# A nanobody against acylphosphatase, swap by swap

A tryptophan, its broad indole ring carried on a helix, is the landmark of this site on acylphosphatase. Around it lie aliphatic side chains and several carboxylates, and beside the helix runs a β-sheet. The binder is a nanobody, with residues numbered sequentially along the chain rather than by an antibody scheme.

Target sequence: MPQRIHVMVEGKVQGVFFRDTTRRKALELGICGWVRNVPTGEVEAYLEGSESAIDAMLAWLWEGPPHASVEDVRVISKEQGESEYASFDVVY

Starting nanobody: QVQLVESGGGSVQAGGSLRLSCAASGRTDSIQNMAWFRQAPGKERENVAVITLLFGTTYYAESVKGRFTISRDNAKNTVYLQMNSLKPEDTAVYYCAAIRSYRPTLISASKVDYWGQGTQVTVSS

The two are predicted to dock like this:
Amino acid sequence: MPQRIHVMVEGKVQGVFFRDTTRRKALELGICGWVRNVPTGEVEAYLEGSESAIDAMLAWLWEGPPHASVEDVRVISKEQGESEYASFDVVY
Amino acid sequence: QVQLVESGGGSVQAGGSLRLSCAASGRTDSIQNMAWFRQAPGKERENVAVITLLFGTTYYAESVKGRFTISRDNAKNTVYLQMNSLKPEDTAVYYCAAIRSYRPTLISASKVDYWGQGTQVTVSS
Repeated sequence: MPQRIHVMVEGKVQGVFFRDTTRRKALELGICGWVRNVPTGEVEAYLEGSESAIDAMLAWLWEGPPHASVEDVRVISKEQGESEYASFDVVY
Repeated sequence: QVQLVESGGGSVQAGGSLRLSCAASGRTDSIQNMAWFRQAPGKERENVAVITLLFGTTYYAESVKGRFTISRDNAKNTVYLQMNSLKPEDTAVYYCAAIRSYRPTLISASKVDYWGQGTQVTVSS
């Protein structure tokens, strides 16, 4: 069964193409779900995929795009169940 | 606050085994990785093993691969370090560490949020 992970990324992570780059990386790794900017300055994402793909994605989130400065990556929740997502989208 | 309590240290002959335990208590819901570090006299603390609490993924320093195993009790906030084929070079104070950030990799000591008090492991020839 796929894992679904809610993650929060803190730092200088908005206005630096973080969401677009996250979408491209997620598609590369076969991850479905979404990413969005939080009004208080964070980026949050919902990642659905295999454990190995999600671990790779979480490691990448620490790097981010070139102009980002990631200060923290935290897993907020984990779920397991039937697939809920067919693609990965930037949401607003 | 998180408190970490190590146990299981002691003295063994080279080739022997020891199992370290680390019980975490307090506000453990914020902990996303746990780790073992060690510090030999005159050396910096080095990360020897990490386990992620998300999926139980493990990472090891090259010097201990194949000999040490980090694991956890899914029902408790306890992690273990099984140390086999021990060498005199493994003699050190071993520290349990807890990290609030999710990091699927070996972790530098500067990124550790909580330390245990350490337990001595001595391996004699």

All structures and binding effects here are computed and await experimental confirmation. Each mutant is made from, and compared with, the best design so far, called the reference.

## 1. K111R

K111R seems to enhance predicted affinity. Lys111, in the binder's CDR3, has no lasting contact with the target, whereas arginine lies against the target's Trp62 and hydrogen-bonds to the backbone of its Glu71. A flat guanidinium group can rest on a ring while donating hydrogen bonds, which may explain the gain. The binder's Pro104 also picks up contacts with the target's Asp55 and Leu58. This mutant becomes the reference.

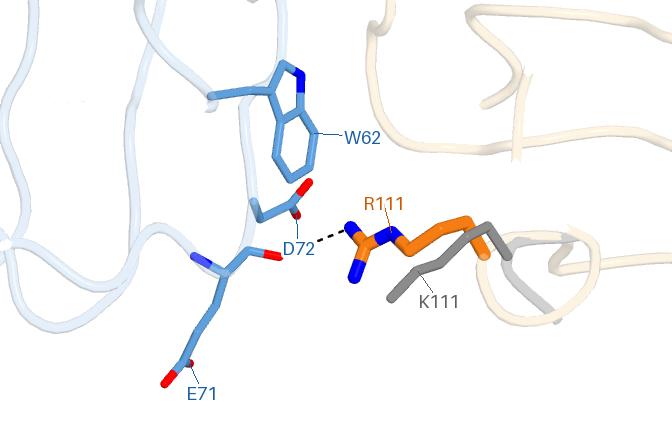
K111R near Trp62, Glu71 and Asp72, with the old side chain gray, the new one orange and target residues blue. Only one of the repeated predictions is pictured each time, with dashes for its possible hydrogen bonds; only those that persist from model to model count as bonds in the text.

## 2. T57S, R103F and A109E

Given T57S, R103F and A109E, predicted binding to the target rises. In CDR2, serine keeps threonine's hydrogen bond to the target's Asp55. In CDR3, phenylalanine replaces arginine against the target's Trp62, while position 109 stays clear of the target. Pairing aromatic rings is plausibly favorable, but no swap can be credited individually. All three are carried forward.

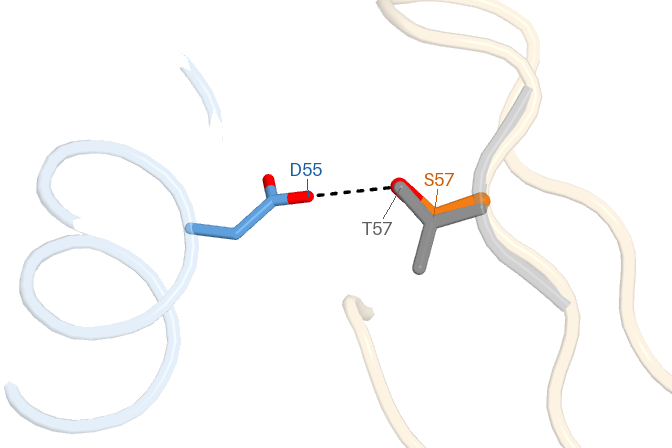
T57S beside the target's Asp55.

## 3. L54P, Y59F and Y102R

It would seem that L54P, Y59F and Y102R leave predicted affinity far lower. The mutant has no reliable placement, so only the old contacts offer clues. In CDR2, Leu54 touches the target's Ile5, Val75 and Lys78 and makes a backbone hydrogen bond to Lys78, while Tyr59 grazes Asp55. Tyr102, in CDR3, rests against the target's Leu58 and Val75 and hydrogen-bonds to Asp55, Trp62 and Val73. Proline constrains the backbone, and arginine brings charge to a partly nonpolar surface; either could be costly.

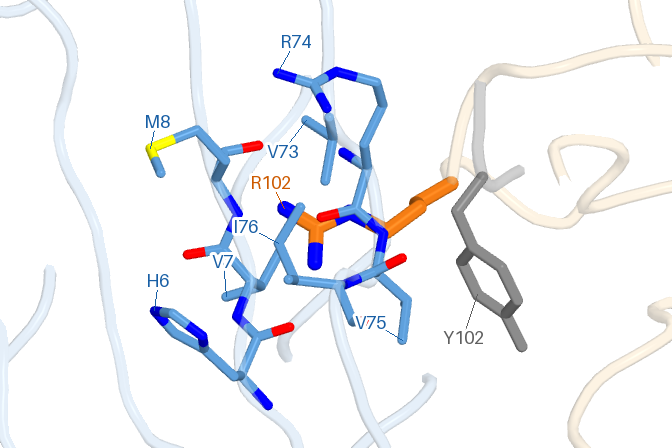
Y102R laid onto the earlier pose, with target residues including Val73, Arg74 and Val75.

## 4. Q32L, S57T and Y102R

Swapped into the reference, Q32L, S57T and Y102R severely impair modelled binding. Again the binding mode is unresolved. Leucine in CDR1 lacks the amide with which Gln32 can hydrogen-bond to the backbone of the target's Val75. Threonine at 57 has already proved able to bond to the target's Asp55, making it a less likely cause. Y102R, shared with the previous mutant, is suspect but not isolated.

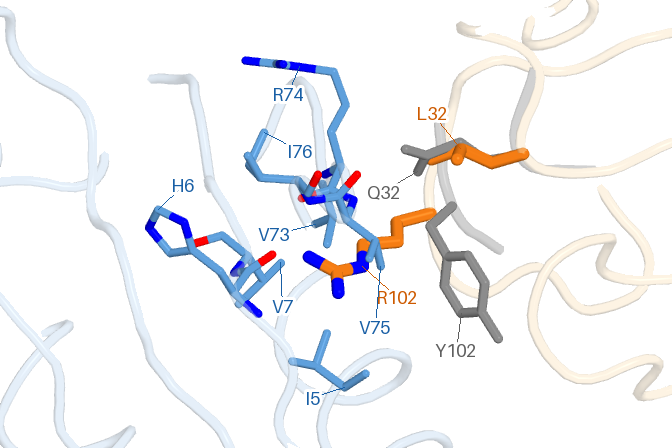
Y102R and Q32L laid onto the earlier pose, near target residues including Ile5, Arg74 and Val75.

## 5. S101Q

Probably, S101Q leaves the binder holding the target much less tightly, as modelled. Ser101, in CDR3, touches the target's Trp62 and hydrogen-bonds to Asp72; the longer glutamine keeps only the Trp62 contact. The nanobody shifts, its Gln32 leaving the target's Arg74 and Val75 and its Arg100 bonding to the Glu71 backbone. In this setting, the new bond apparently fails to repay the losses.

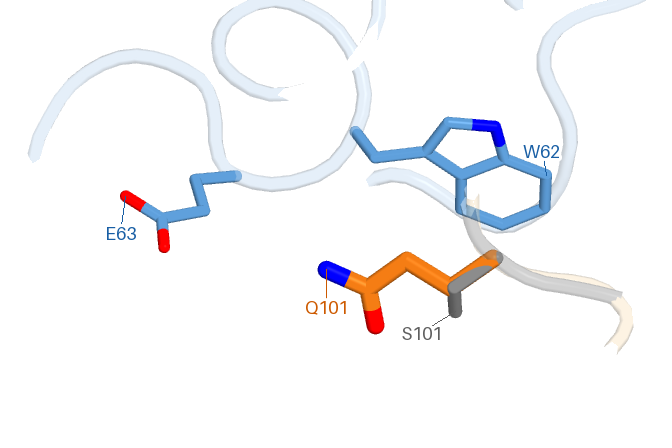
S101Q near the target's Trp62 and Glu63, with the old binder laid onto the new pose.

## 6. F103N, P104I and T105G

F103N, P104I and T105G seem to leave predicted affinity roughly intact. Among these CDR3 swaps, Asn103 gives up the target's Trp62 and just brushes Ala59. Ile104 meets Asp55 and Ala56, where proline covered Asp55, Leu58 and Ala59, and position 105 remains uninvolved.

The binder moves much as before, with Gln32 releasing the target's strand and Arg100 reaching the Glu71 backbone. Here, though, its Tyr102 also settles against the target's Ala59 and Trp62, which may compensate. The reference is unchanged.

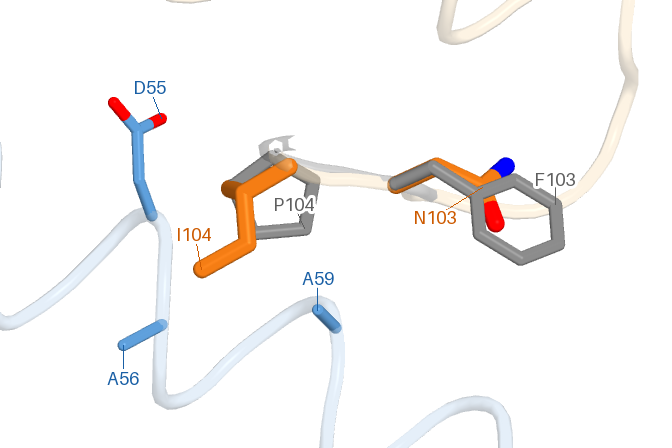
P104I and F103N near the target's Asp55, Ala56 and Ala59, with the old binder laid onto the new pose.

## 7. F55S

With F55S, predicted binding drops sharply. Phe55, in the binder's CDR2, spans the target's strand residues Gln3 and Ile5 and helix residues Glu51, Ile54 and Asp55. Serine is too small and polar to cover that surface, and the mutant finds no convincing pose. As this swap stands alone, it is good evidence that the ring serves as an anchor.

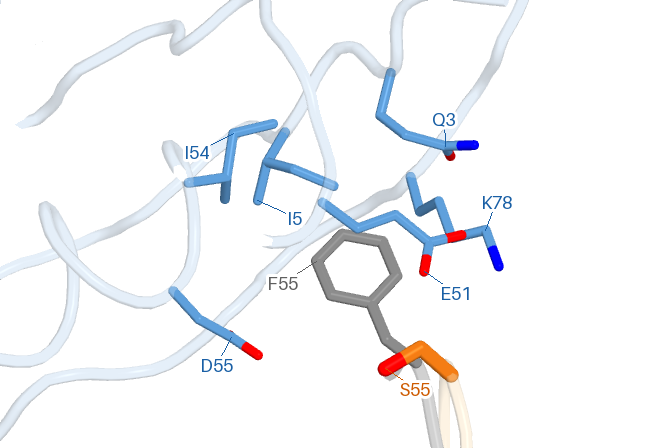
F55S laid onto the earlier pose, among target residues including Gln3, Ile5, Glu51 and Ile54.

## 8. F55H, F103L and P104Y

F55H, F103L and P104Y would seem to leave computed affinity much lower. No dependable complex emerges. Histidine offers the target's Ile5 and Ile54 a smaller, more polar ring than phenylalanine, so aromaticity alone may be insufficient. However, the binder also loses the ring facing the target's Trp62 and gains bulk where proline fitted against the helix, so the cause is uncertain.

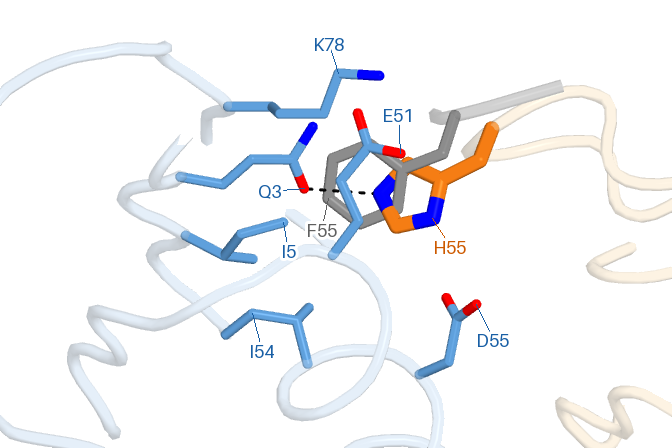
F55H among target residues including Ile5, Glu51, Ile54 and Lys78.

## 9. Q32N

Introduced into the reference, Q32N impairs predicted binding. The shorter CDR1 amide still hydrogen-bonds to the backbone of the target's Val75 but no longer touches Arg74. The binder's Arg100 now sits near that like-charged Arg74, and its Tyr102 and Pro104 lose some packing against the helix. The cost may therefore be spread across the interface.

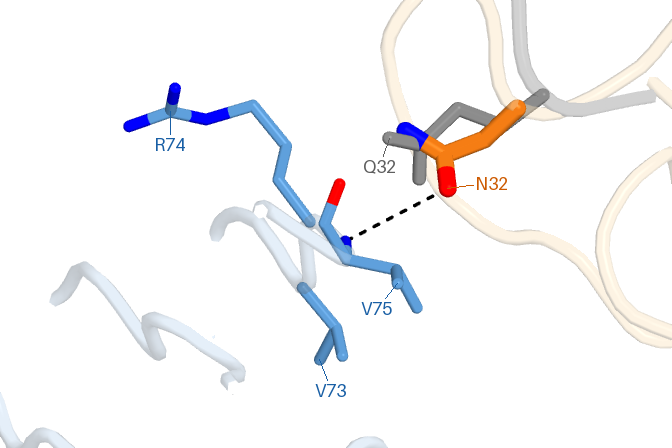
Q32N beside the target's Val73, Arg74 and Val75.

## 10. Y59R

Y59R probably leaves the binder attached far less tightly, according to the prediction. The binder's Tyr59 only skims the target's Asp55, and arginine forms no persistent contact despite its complementary charge. In CDR3, Tyr102 loses packing with Asp55, and Pro104 with Asp55 and Leu58. The tyrosine may support the neighboring loop, but the contacts do not explain so large a fall.

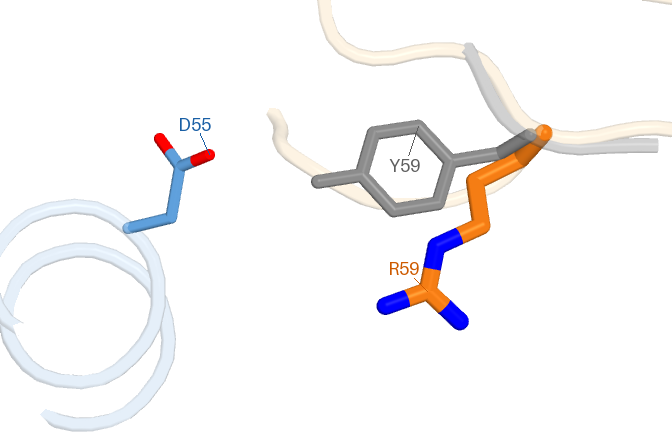
Y59R near the target's Asp55.

## 11. S57N, F103I and S108P

S57N, F103I and S108P appear to diminish predicted affinity. Asn57 preserves the hydrogen bond to the target's Asp55, Ile103 still touches Trp62, and CDR3 position 108 stays out of contact. Elsewhere, the binder's Tyr102 and Pro104 lose packing with Asp55, and its Arg100 approaches the target's Arg74. A poorer CDR3 fit is plausible, though it cannot be traced to one swap.

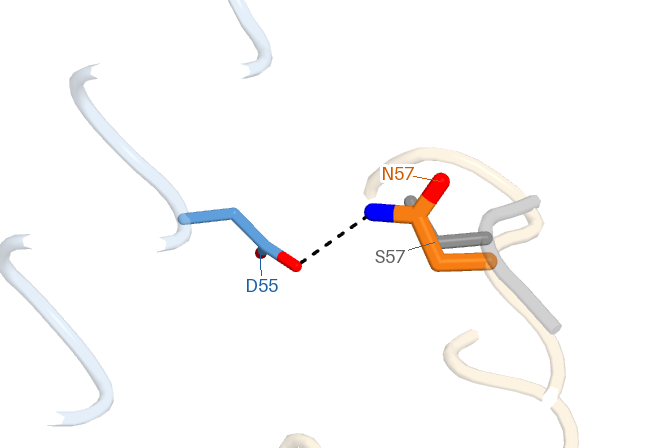
S57N beside the target's Asp55.

## 12. S57H, S101R and F103L

Given S57H, S101R and F103L, modelled binding stays about level. His57 hydrogen-bonds to the target's Glu51 as well as Asp55. Arg101 lies against Trp62 and bonds to its backbone, giving up serine's bond to Asp72, while Leu103 disengages. The binder's Gln32 trades the target's Arg74 and Val75 for Trp62 and the Val73 backbone. Gains and losses appear to cancel, and the reference stands.

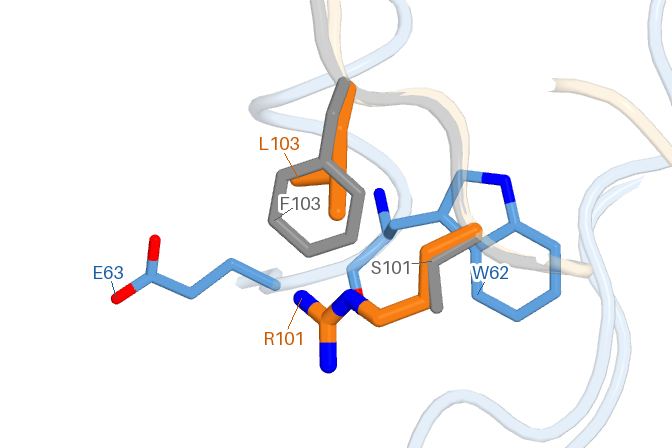
S101R and F103L near the target's Trp62 and Glu63, with the old binder laid onto the new pose.

## 13. Q32N, S101Q and P104T

It would seem that Q32N, S101Q and P104T leave predicted affinity higher. The nanobody repositions: Asn32 leaves the target's strand and lightly touches Trp62, Gln101 stays against Trp62 and hydrogen-bonds to Glu63, and Thr104 keeps only Asp55 among proline's partners. The binder's Arg100 forms a salt bridge with the target's Asp72 and bonds to the Glu71 backbone, while Tyr102 gains Ala59. These gains apparently outweigh the binder's Leu54 losing Ile5, Val75 and its backbone bond to Lys78.

Q32N and S101Q are each unfavorable alone, so their effects depend on context. Replacing the rigid proline may let CDR3 settle differently, but P104T is not tested separately. This mutant becomes the reference.

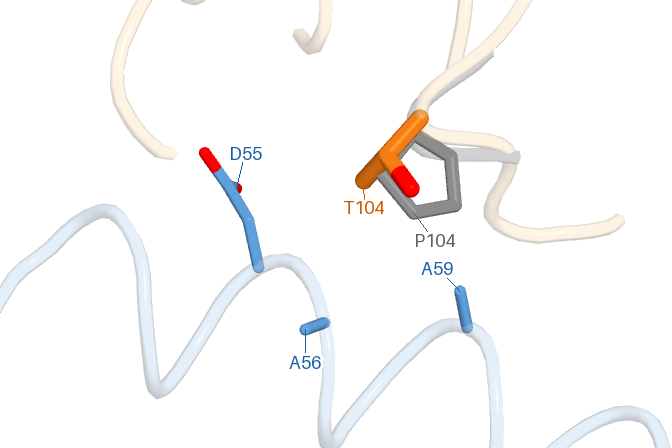
P104T near the target's Asp55, Ala56 and Ala59, with the old binder laid onto the new pose.

## 14. L54W, F55Q and Y102M

Swapped into the new reference, L54W, F55Q and Y102M greatly impair computed binding. The mutant cannot be placed with confidence. Tryptophan adds bulk beside the target's Lys78, glutamine removes the ring covering Ile54, and methionine lacks tyrosine's hydroxyl for bonding to Asp55. Any of these might unseat the binder.

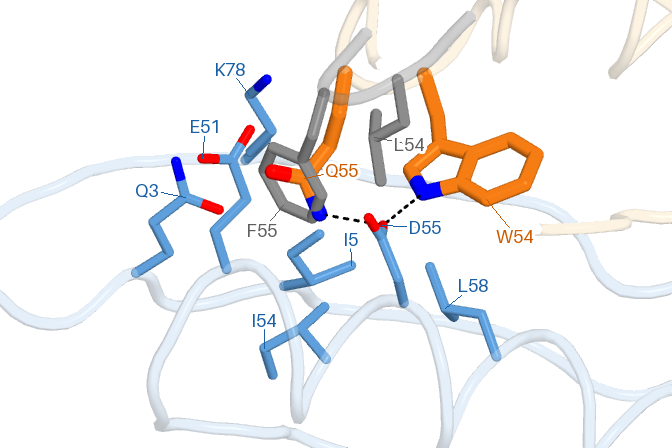
F55Q and L54W among target residues including Gln3, Glu51, Ile54 and Lys78.

## 15. R100I, Q101V and T104Y

Probably, R100I, Q101V and T104Y make the modelled complex much weaker. Ile100 only grazes the target's Trp62, forfeiting arginine's bonds to Asp72 and Glu71. Val101 retains Trp62 but cannot bond to Glu63. Tyr104 spreads over the target's Asp55, Ala56 and Ala59, and the binder's Leu54 regains Val75, yet the added packing seems a poor substitute for the polar links.

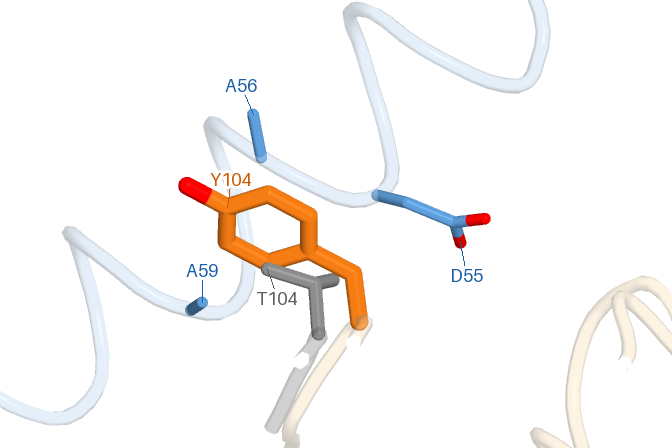
T104Y against the target's Asp55, Ala56 and Ala59.

## 16. L54Y, F55W and F103M

L54Y, F55W and F103M seem to diminish predicted affinity markedly. No trustworthy pose results. Phe103 now has only a glancing contact with the target's Glu63, so suspicion falls more on CDR2. Enlarging adjacent side chains there may overfill the space around the target's Ile54 and Lys78.

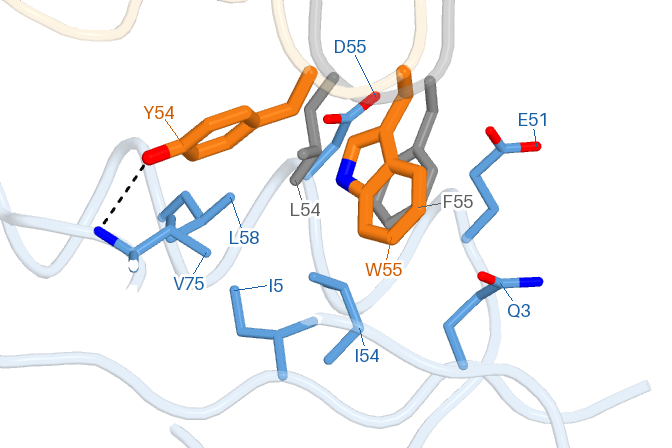
L54Y and F55W among target residues including Ile5, Ile54, Leu58 and Val75.

## 17. N32Q, I99R and Q101S

With N32Q, I99R and Q101S, predicted binding drops steeply. The mutant's orientation is uncertain. Two swaps restore starting residues, and serine is probably too short to keep Gln101's bond to the target's Glu63. Ile99, in CDR3, has no stable target contact, but a charge there could disturb the loop. The reversions and the new arginine cannot be judged separately.

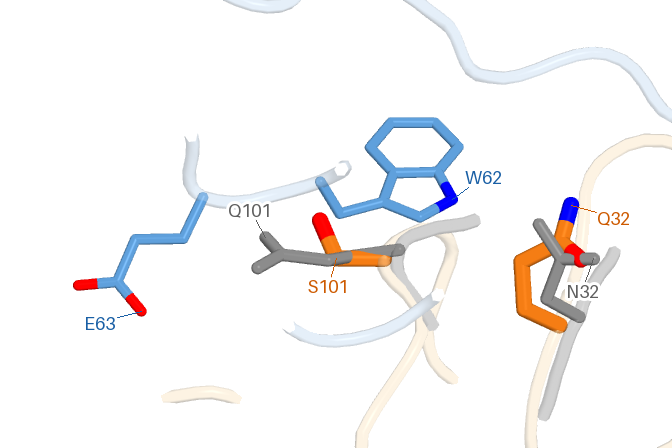
Q101S and N32Q near the target's Trp62 and Glu63.

## 18. T52K, Q101F and Y102F

T52K, Q101F and Y102F would seem to leave expected affinity far lower. Here too the complex is poorly defined. The phenylalanines cannot reproduce the side-chain hydrogen bonds from Gln101 to the target's Glu63 and from Tyr102 to its Asp55. Lysine also puts a long, charged chain in CDR2, where Thr52 only brushes Asp55. Losing the polar links is a plausible but unproven cause.

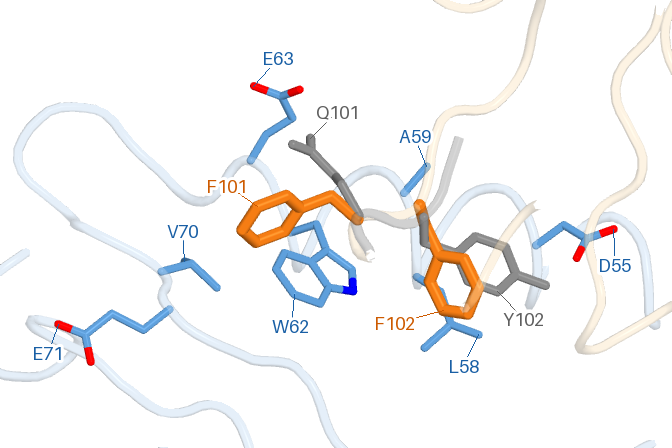
Y102F and Q101F laid onto the earlier pose, near target residues including Asp55, Leu58, Trp62 and Glu63.

## 19. F55I, Y102W and F103L

Placed in the reference, F55I, Y102W and F103L strongly impair predicted binding. Ile55 keeps the target's Glu51 and Ile54 and adds Asp55, but loses Gln3 and Lys78. Trp102 preserves tyrosine's contacts and adds a bond to the Asp55 backbone, while Leu103 is out of contact. The binder's Thr52 also bonds to the target's Asp55, and its Leu54 regains Val75. Losing the Phe55 ring may matter, but the contacts alone do not account for the size of the drop.

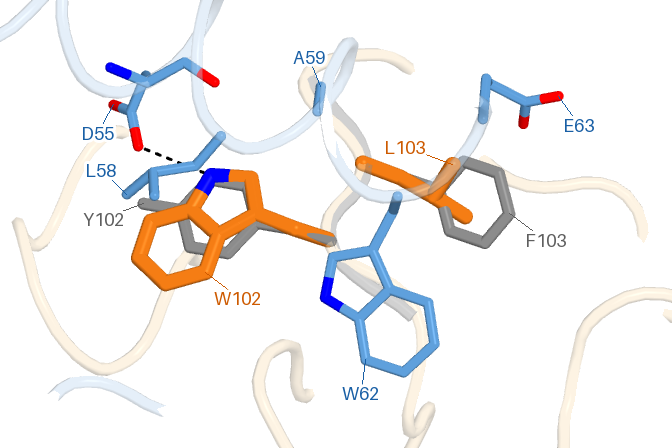
Y102W and F103L near target residues including Asp55, Leu58, Ala59 and Trp62.

## What acylphosphatase asks of a binder

The best design is mutant 13, which carries Q32N, T57S, S101Q, R103F, P104T, A109E and K111R. It has a confidently modelled interface and is predicted to bind far better than the starting nanobody.

Final nanobody: QVQLVESGGGSVQAGGSLRLSCAASGRTDSINNMAWFRQAPGKERENVAVITLLFGSTYYAESVKGRFTISRDNAKNTVYLQMNSLKPEDTAVYYCAAIRQYFTTLISESRVDYWGQGTQVTVSS

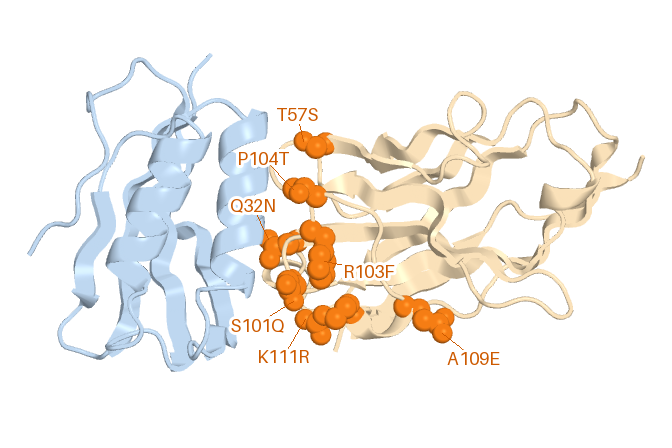
The final complex, with the target pale blue, the binder pale orange and side chains that differ from the start as orange spheres.

The predictions favor aromatic anchors at binder positions 55 and 102. Phe55 covers the target's Gln3, Glu51, Ile54 and Lys78, with the binder's Leu54 alongside. Tyr102 lies along the target's Leu58, Ala59 and Trp62 while hydrogen-bonding to Asp55. Every mutant that replaces Leu54, Phe55 or Tyr102 fares far worse, although only F55S is tested alone.

Around these anchors, the predictions favor hydrogen-bond donors facing the target's carboxylates: the binder's Ser57 for Asp55, Arg100 for Asp72 and Gln101 for Glu63. Thr104 rests against the target's Asp55, and it is favored as a set with Asn32 and Gln101. Arginine is preferred to lysine at binder position 111, although it is not among the final pose's main contacts.

The predictions argue against shrinking or enlarging the anchors, exchanging the polar CDR3 contacts for hydrophobic ones, and placing arginine at binder position 59 merely because an aspartate is near. Additional contacts do not by themselves raise predicted affinity, and a swap is best judged together with its neighbors.